# Nanobody mutations against a VRR-NUC domain-containing protein

The surface that the nanobody covered on this VRR-NUC domain-containing protein consisted of a short helix, the strand following it, and parts of neighboring helices and loops. It mixed charged and polar side chains with hydrophobic ones. All structures and outcomes here came from computational prediction, and real binding may differ.

Target sequence: MEPLLYKKLLRACPKPKFHWQRHEDKLASGIADCSYASQKVCGWVELKTYDSWPRKAEDPMNFSDLQPEQRNWLVARGRACGRVYLLLQVKDDWLLLHWTSVRLLGSLTKRQLFIHARLSGKGPIDKVMADVLVEEA

Starting nanobody sequence: QVQLQESGGGLVQAGGSLRLSCAASAASISNYNVGWYRQAPGKERAAAAAADIDGYTVAADSVKGRFTISRDNAKNTVYLQMNSLKPEDTAVYYCAARRVGYVGRMYWGQGTQVTVSS

Here is the predicted structure of the unmutated complex.
């Protein structure tokens, strides 16, 4: 669970324009951490936080706590509805990754992750996130 | 805001080649990561090739060795050289750019159709 990252996301995409639901009690395997509705569209966001990037730039980022069930769920939901993302925070960096990148996670370096990102930044999540999450996928 | 316009699409026989161009305006691409995405009928739009501001490139496994992204910052233009084309490469190809350094969102062109006949 990434409670601080969730709060950052909600600050960027606040109520009442966004309706957020957290999925903390996960009896169903692989469901994303949260879902949203805004401007008559719906979507899903998986949250992942890590303390550091790999020491060597050529080393892929390891997503050891992104389970196969979570990967499968994100891809299946994304194929069905399109608005499925993984929000990654590493130290002060944050990256919004589209579900079409999920099967690549674990084989991508920091540099490659930033190339694949739909949105990224440092520190607070920029309010432009609210626009990105409701745009056509 | 950068504006992107693709050209160079068309009909080509399998095994052939095409070169796509993406003219950028309203901003210099020198501070942008750039890419080519494609959307086949009934499929999602997915990355084919991309390059960062320093010229480091990535390509999808399905196009590695066949597609090469390049850019010419002086001409404010991004290219996709597509060789050894297959019918599976039939798609609308979109140019994309995202500014680096600060918060950057993705900007998209209108798309250009590539049709590879058998």
């Amino acid at each position: 669970m990434e409670p601080l990252l969730y709060k950052k996301l909600l600050r960027a995409c606040p109520k009442p324009k966004f309706h957020w639901q957290r999925h903390e009690d996960k009896l169903a395997s692989g469901i994303a951490d949260c879902s949203y509705a805004s401007q008559k569209v719906c979507g899903w966001v998986e949250l992942k936080t890590y303390d550091s990037w790999p020491r060597k730039a050529e080393d892929p980022m390891n997503f050891s706590d992104l389970q196969p069930e979570q990967r499968n769920w994100l891809v299946a939901r994304g194929r069905a509805c399109g608005r499925v993302y993984l929000l990654l925070q590493v130290k002060d960096d944050w990256l919004l990754l589209h579900w079409t990148s999920v099967r690549l996670l674990g084989s991508l370096t920091k540099r490659q992750l930033f190339i694949h990102a739909r949105l990224s930044g440092k520190g607070p999540i920029d309010k432009v996130m609210a626009d990105v999450l409701v745009e056509e996928a | 805001q950068v504006q992107l316009q693709e050209s160079g699409g068309g009909l080509v026989q399998a095994g052939g080649s095409l070169r796509l161009s993406c003219a950028a305006s309203a901003a210099s691409i020198s501070n942008y990561n750039v890419g080519w995405y494609r959307q086949a009928p009934g499929k999602e739009r997915a990355a084919a090739a991309a390059a960062d501001i320093d010229g480091y490139t990535v390509a999808a496994d399905s196009v590695k060795g066949r597609f090469t992204i390049s850019r010419d910052n002086a001409k404010n233009t991004v290219y996709l050289q597509m060789n050894s084309l297959k019918p599976e490469d039939t798609a609308v190809y979109y140019c994309a750019a995202r500014r680096v350094g600060y918060v950057g969102r993705m900007y998209w062109g209108q798309g250009t159709q590539v049709t590879v006949s058998s």

Residues are numbered sequentially along each chain, without an antibody numbering scheme. In the starting model, the binder's CDR2 loop lay against the target helix carrying Arg111, Gln112 and Ile115. CDR3 reached across the target's Arg118–Lys122 strand toward Glu135, and the binder's framework residue Glu44 rested on target Trp99 and Thr100. Each trial was made on the incumbent, the best design up to that point, and compared with it.

## Trial 1: threonine in place of Val58

With threonine in place of Val58 in CDR2, the modelled interaction got weaker. The valine had packed against target Gln112 and Ile115, whereas the variant could not be placed reliably on the target. Threonine has nearly the same shape but trades a methyl group for a hydroxyl, which may have been a poor neighbor for the hydrophobic Ile115. The starting design remained the incumbent.

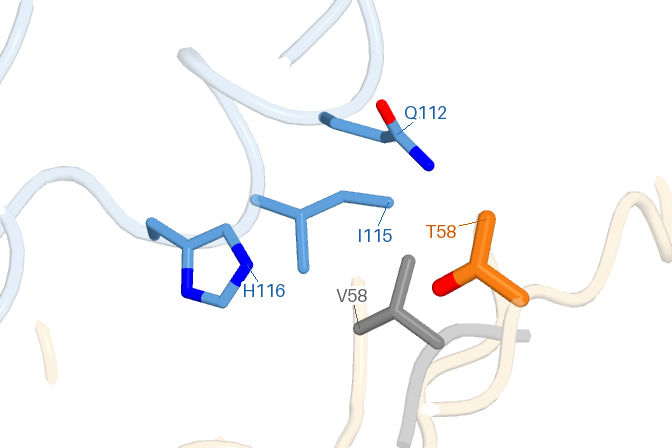
Threonine (new, orange) in place of Val58 (old, gray), with target Gln112, Ile115 and His116 in blue. Dashes in these pictures mark polar contacts in a single prediction; the text counts only contacts that most of the models share.

## Trial 2: isoleucine in place of Arg98

Isoleucine in place of Arg98 in CDR3 made the modelled interaction much weaker. The arginine had hydrogen-bonded to the target backbone at Phe114 and Ala117, and also to Ser120. Backbone carbonyls near the end of a helix are good partners for a positive hydrogen-bond donor, and isoleucine's side chain offers them nothing. That probably contributed to the lack of a dependable pose, and Arg98 stayed.

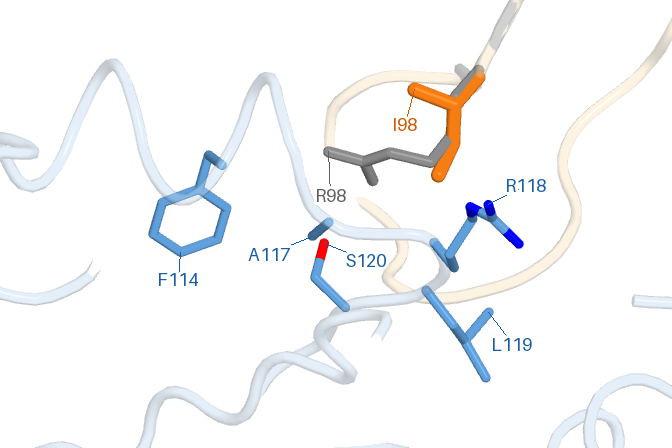
Isoleucine in place of Arg98, overlaid on the earlier design's pose, with target Phe114 and Ala117 through Ser120.

## Trial 3: phenylalanine in place of Tyr56

The modelled interaction weakened sharply with phenylalanine in place of Tyr56 in CDR2. Tyrosine had lain against target Arg111, Gln112 and Ile115 and formed a hydrogen bond with Gln112. Phenylalanine keeps the ring and drops the hydroxyl, so the polar group seemed to matter in this setting, although the variant's position was too uncertain to confirm why. The mutation was discarded.

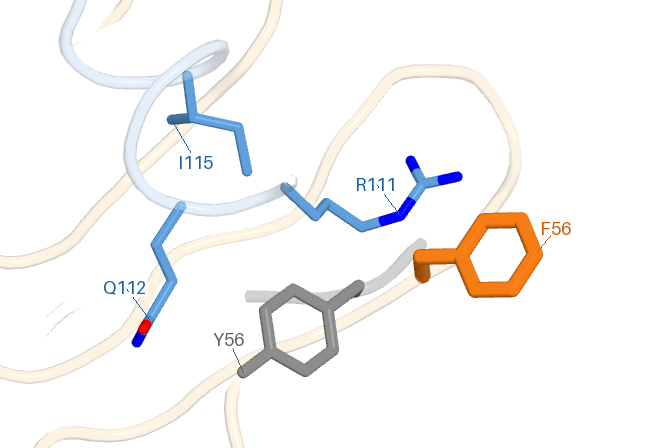
Phenylalanine in place of Tyr56, beside target Arg111, Gln112 and Ile115.

## Trial 4: proline in place of Tyr102

With proline in place of Tyr102 in CDR3, the modelled interaction got stronger. The tyrosine had only grazed target Ser120, and the proline brushed Ser120, Gly121 and Lys122 just as lightly. Such marginal contacts do not explain the gain. Proline restricts backbone rotation, so one possibility is that it held CDR3 in a shape suited to the target strand. This variant became the incumbent.

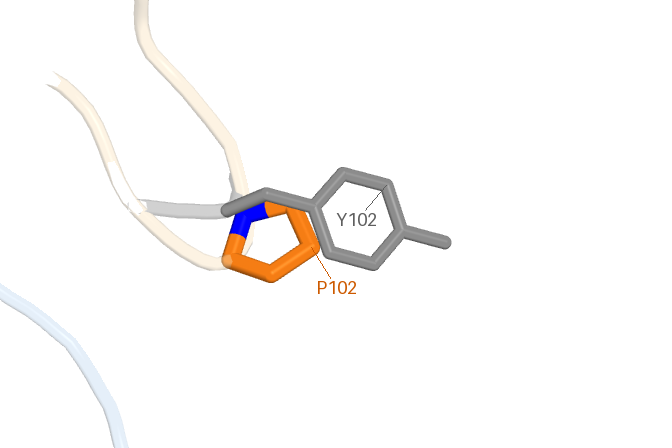
Proline in place of Tyr102, with no target residue near enough to be drawn.

## Trial 5: tryptophan in place of Tyr56

Tryptophan in place of Tyr56, on the Pro102 incumbent, left the modelled interaction much weaker. Tyrosine's packing on the target helix and its hydrogen bond to Gln112 gave way to an uncertain binding arrangement. The indole ring is broader and carries its hydrogen-bond donor in a different position, which the surrounding loops, as they then stood, may not have accommodated. Tyr56 was retained.

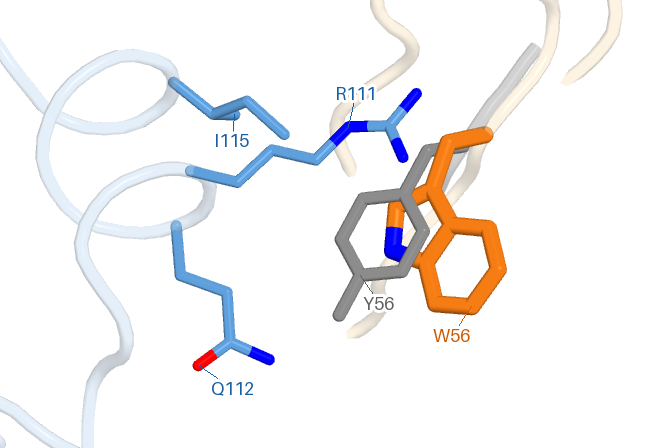
Tryptophan in place of Tyr56, superimposed on the earlier design's pose, with target Arg111, Gln112 and Ile115.

## Trial 6: methionine in place of Arg98

A large loss in the modelled interaction followed when methionine was put in place of Arg98. In the incumbent, the arginine packed against target Ala117 and Arg118 while hydrogen-bonding to Ser120 and the backbone of Phe114 and Ala117. Methionine is long and flexible but uncharged, and it produced no trustworthy pose. Reach alone was apparently not enough for this polar site, and the mutation was dropped.

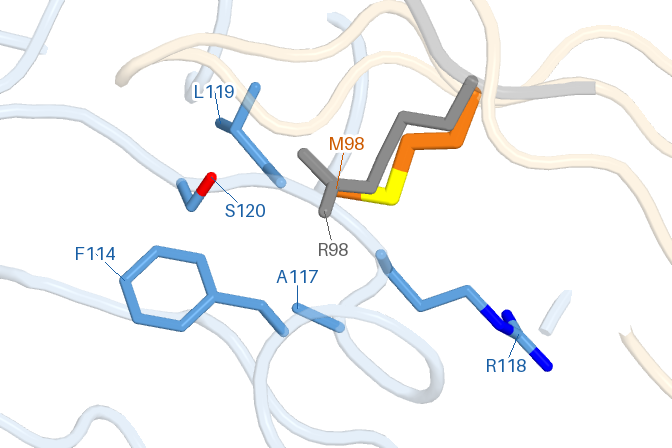
Methionine in place of Arg98, laid onto the earlier design's pose, with target Phe114 and Ala117 through Ser120.

## Trial 7: threonine in place of Asp54

With threonine in place of Asp54 in CDR2, the modelled interaction got far weaker. The aspartate had formed a salt bridge with target Arg111, as had the binder's nearby Asp52. Threonine can hydrogen-bond but has no negative charge, and the complex was no longer well defined. The result suggested that Asp52 could not make up for its neighbor, and Asp54 was kept.

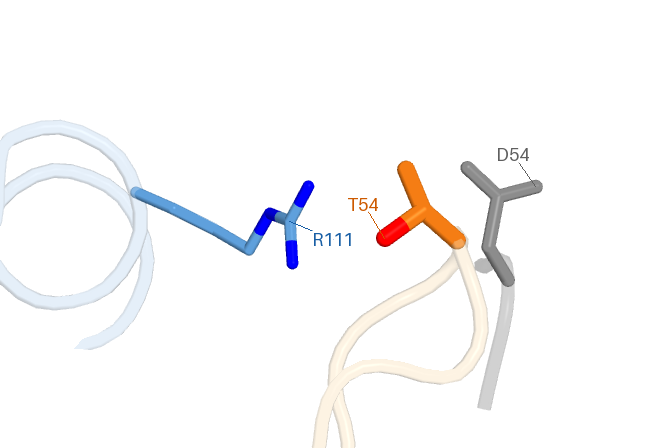
Threonine in place of Asp54, next to target Arg111.

## Trial 8: threonine in place of Arg105

Threonine in place of Arg105 in CDR3 greatly weakened the modelled interaction. The arginine had packed on target Val128 and Val132 and made a salt bridge with Glu135, a site that suits a long carbon stem ending in a positive charge. Threonine, short and neutral, could probably fill neither role. No reliable placement emerged, and the incumbent stood.

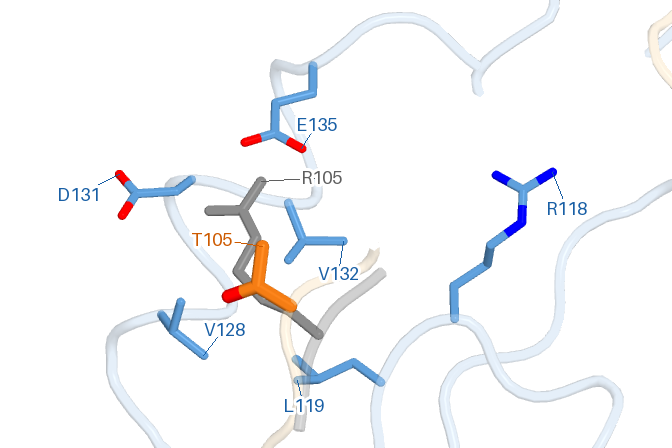
Threonine in place of Arg105, overlaid on the earlier design's pose, with target Arg118, Leu119, Val128, Asp131, Val132 and Glu135.

## Trial 9: phenylalanine in place of Tyr56

Phenylalanine in place of Tyr56, this time alongside Pro102, again made the modelled interaction much weaker. The incumbent's tyrosine still packed on the target helix and hydrogen-bonded to Gln112, while the variant's position was unresolved. Whatever proline had contributed in CDR3 did not appear to offset the missing hydroxyl in CDR2. The tyrosine stayed.

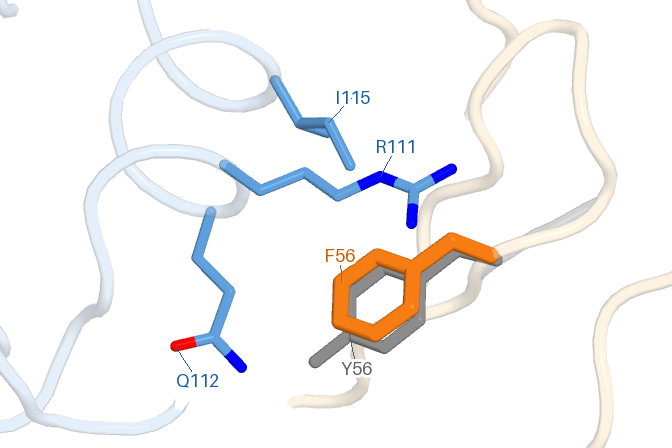
Phenylalanine in place of Tyr56, shown with target Arg111, Gln112 and Ile115.

## Trial 10: leucine in place of Asp54

The modelled interaction got much weaker with leucine in place of Asp54. Leucine branches at the same carbon as aspartate, but it cannot form the salt bridge with target Arg111, and the prediction did not settle on a pose. With both a polar and a hydrophobic replacement faring badly, the lost charge was the likeliest common cause. Leucine was not carried forward.

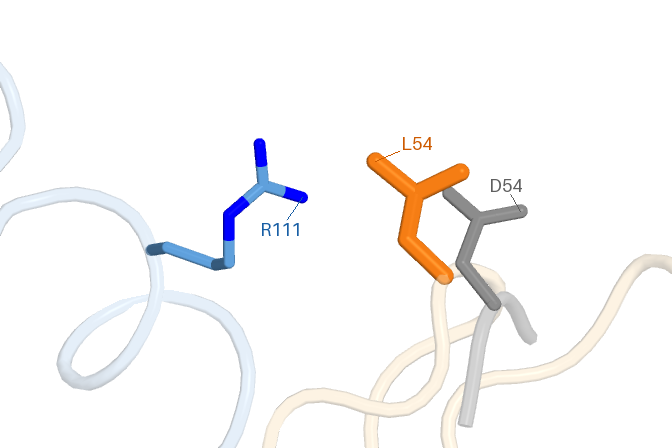
Leucine in place of Asp54, next to target Arg111.

## Trial 11: serine in place of Asp52

Putting serine in place of Asp52 in CDR2 weakened the modelled interaction substantially. This aspartate had both paired with target Arg111 and packed against Ile115. Serine is smaller and neutral, so it may have compromised both contacts, though the variant's placement was too doubtful to tell. Together with the trials at position 54, this suggested that Arg111 was best met by both acidic residues. Asp52 remained.

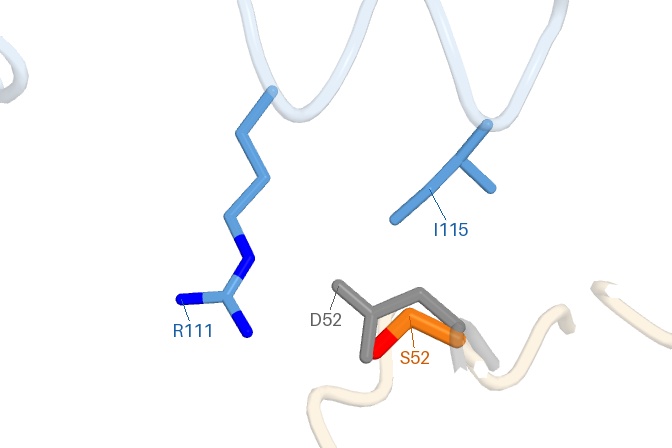
Serine in place of Asp52, superimposed on the earlier design's pose, with target Arg111 and Ile115.

## Trial 12: asparagine in place of Tyr56

With asparagine in place of Tyr56, the modelled interaction was far weaker. An amide could in principle hydrogen-bond to target Gln112, but asparagine is much shorter than tyrosine and has no ring to lay across Arg111, Gln112 and Ile115. The variant had no convincing pose, which suggested that polarity could not stand in for a broad packing surface. The incumbent was unchanged.

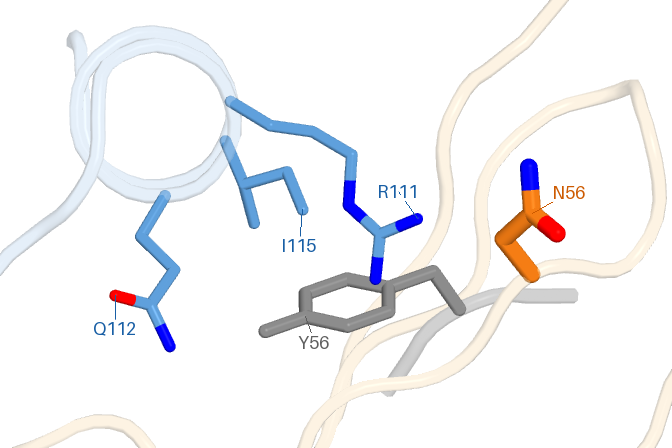
Asparagine in place of Tyr56, beside target Arg111, Gln112 and Ile115.

## Trial 13: lysine in place of Arg98

Lysine in place of Arg98 made the modelled interaction stronger. It preserved the hydrogen bonds to the target's Phe114 backbone and to Ser120, and it still packed on Ala117. The bond to the Ala117 backbone was not seen in this model, and packing shifted from Arg118 to Leu119.

Unlike isoleucine and methionine, lysine retains a positive donor at the end of a flexible chain. Its more compact tip may have fitted the site better than arginine's flat guanidinium group. The variant carrying Lys98 and Pro102 became the incumbent.

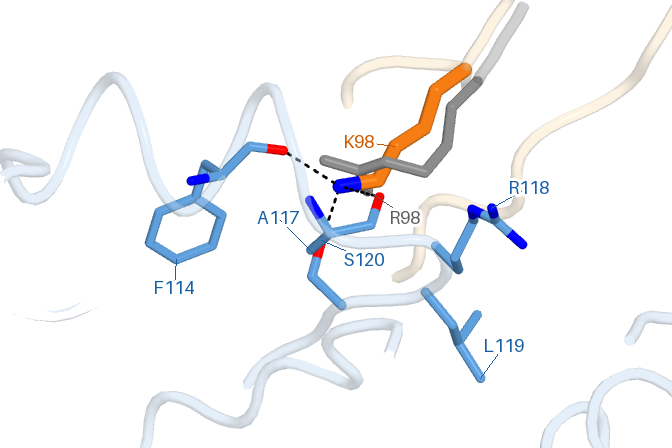
Lysine in place of Arg98, with target Phe114 and Ala117 through Ser120.

## Trial 14: histidine in place of Lys98

The modelled interaction became much weaker with histidine in place of Lys98. Histidine still hydrogen-bonded to the target's Phe114 backbone and Ser120, but it lost lysine's packing on Ala117 and Leu119. Elsewhere, the binder's Arg105 picked up contact with Leu119, while its Tyr56 and Val58 both lost contact with Ile115.

Those hydrogen bonds were therefore not sufficient. A shorter, stiffer and mostly neutral side chain may have satisfied them only by shifting the binder at the expense of CDR2 packing. Lys98 was kept.

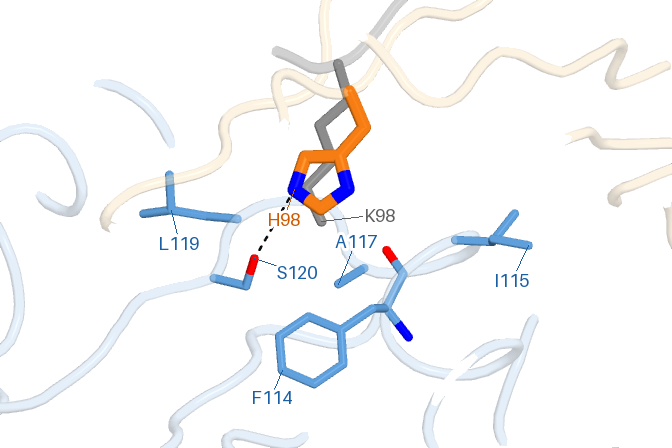
Histidine in place of Lys98, with target Phe114, Ile115, Ala117, Leu119 and Ser120.

## Trial 15: glutamate, asparagine, histidine and tyrosine in place of Asp52, Asp54, Tyr56 and Pro102

This trial put glutamate in place of Asp52, asparagine in place of Asp54, histidine in place of Tyr56 and tyrosine in place of Pro102, and the modelled interaction got far weaker. In the incumbent, the aspartates had paired with target Arg111, Tyr56 had covered the helix, and Pro102 had made a backbone-to-backbone hydrogen bond with target Lys122.

The variant lengthened one acid, neutralized the other, shrank the ring at position 56 and undid the proline mutation. It could not be positioned with any certainty, and the loss could not be assigned to a single mutation. None was carried forward.

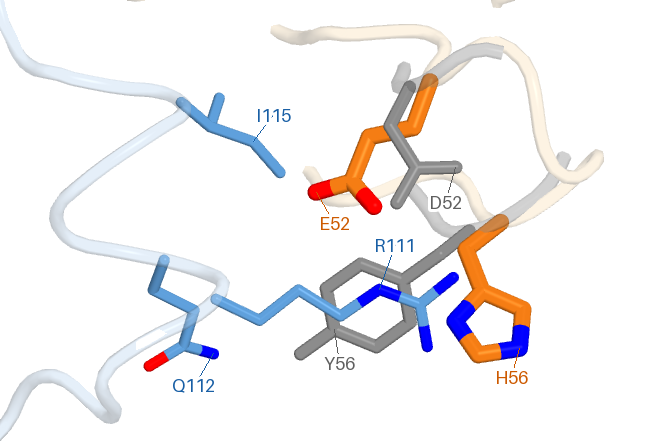
Histidine in place of Tyr56 and glutamate in place of Asp52, laid onto the earlier design's pose, with target Arg111, Gln112 and Ile115.

## Trial 16: tryptophan in place of Tyr56

On the incumbent carrying Lys98 and Pro102, tryptophan in place of Tyr56 made the modelled interaction much weaker. This time a pose could be examined. Tryptophan packed on target Arg111, Gln112 and Ile115 as tyrosine had, but made no hydrogen bond to Gln112. The binder's Asp52 and Val58 also lost their packing on Ile115, suggesting that the larger ring had nudged its neighbors off the helix. The mutation was set aside.

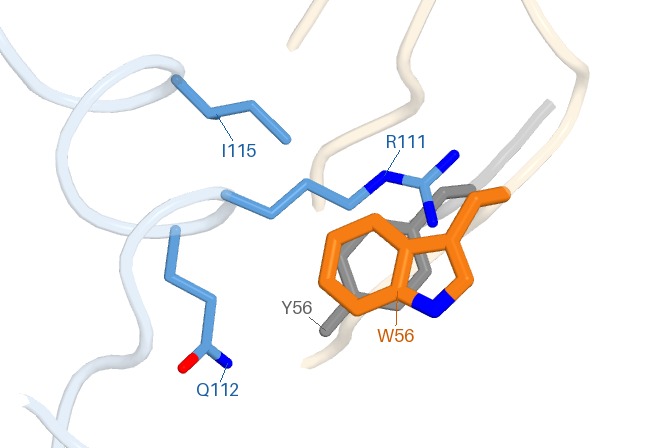
Tryptophan in place of Tyr56, against target Arg111, Gln112 and Ile115.

## Trial 17: serine, threonine, tryptophan and serine in place of Asn33, Ile53, Tyr56 and Gly104

This trial put serine in place of Asn33, threonine in place of Ile53, tryptophan in place of Tyr56 and serine in place of Gly104, and the modelled interaction got stronger. Position 33 in CDR1 only skimmed target Ile115, before and after, and position 53 in CDR2 had no lasting target contact in either form. Ser104 in CDR3 kept glycine's backbone hydrogen bond with the backbone of target Ser120. Trp56 packed on Arg111, Gln112 and Ile115, again without the hydrogen bond to Gln112.

Other contacts were rearranged. The binder's Tyr37 gained a hydrogen bond to target His116, its Met106 gained packing on His116, and its Arg105 came to rest on target Leu119. Meanwhile, the binder's Lys98 left Leu119, and its Val58 left Gln112 and Ile115. Unlike in trial 16, Asp52 stayed against Ile115.

Since tryptophan alone had done badly on the same incumbent, one or more of the accompanying mutations presumably changed how the binder sat or how the ring was accommodated. No variant showed which. All four were carried forward.

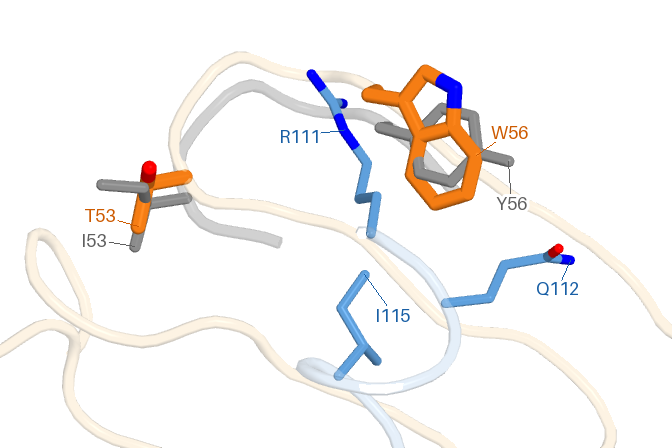
Tryptophan in place of Tyr56 and threonine in place of Ile53, with target Arg111, Gln112 and Ile115.

## The final design

The variant from trial 17 was the best overall. It differed from the start by Ser33, Thr53, Trp56, Lys98, Pro102 and Ser104. Its modelled interaction was far stronger than the starting design's, and its interface was predicted with confidence.

Final nanobody sequence: QVQLQESGGGLVQAGGSLRLSCAASAASISNYSVGWYRQAPGKERAAAAAADTDGWTVAADSVKGRFTISRDNAKNTVYLQMNSLKPEDTAVYYCAAKRVGPVSRMYWGQGTQVTVSS

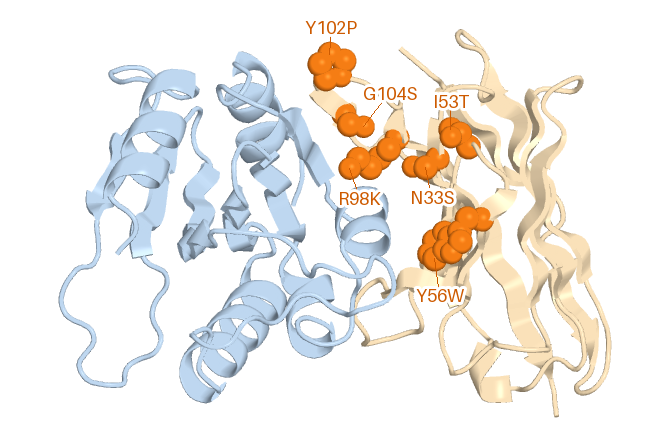
The whole final complex, with the target in pale blue, the binder in pale orange and the side chains that differ from the start as orange spheres.

## What the target wants from a binder

At the target's Arg111–Ile115 helix, the predictions favored aspartates at binder positions 52 and 54, both paired with Arg111, and a large aromatic residue at 56. Tyrosine was the dependable choice there, while tryptophan was favored only together with other mutations. Valine was preferred to threonine at 58, although its contacts were absent from the final model.

In CDR3, they favored long, positive side chains at 98 and 105. Lysine did best at 98, bonding to target Ser120 and the backbone of Phe114 and Ala117, while Arg105 lay over target Leu119 and Val132 and paired with Glu135. Proline was preferred to tyrosine at 102. In the final model, the backbones of binder residues 102, 104 and 106 hydrogen-bonded along the target strand to Lys122, Ser120 and Arg118, respectively.

The binder's Val103 touched target Asp126, and its framework added Tyr37 on target His116, Trp108 on Arg118, and Glu44 on Arg79, Trp99 and Thr100. These binder positions were never varied, so their importance remained untested.

The predictions disfavored neutralizing either CDR2 aspartate, putting isoleucine, methionine or histidine at 98, shortening Arg105 to threonine, and replacing Tyr56 on its own with phenylalanine, asparagine or tryptophan.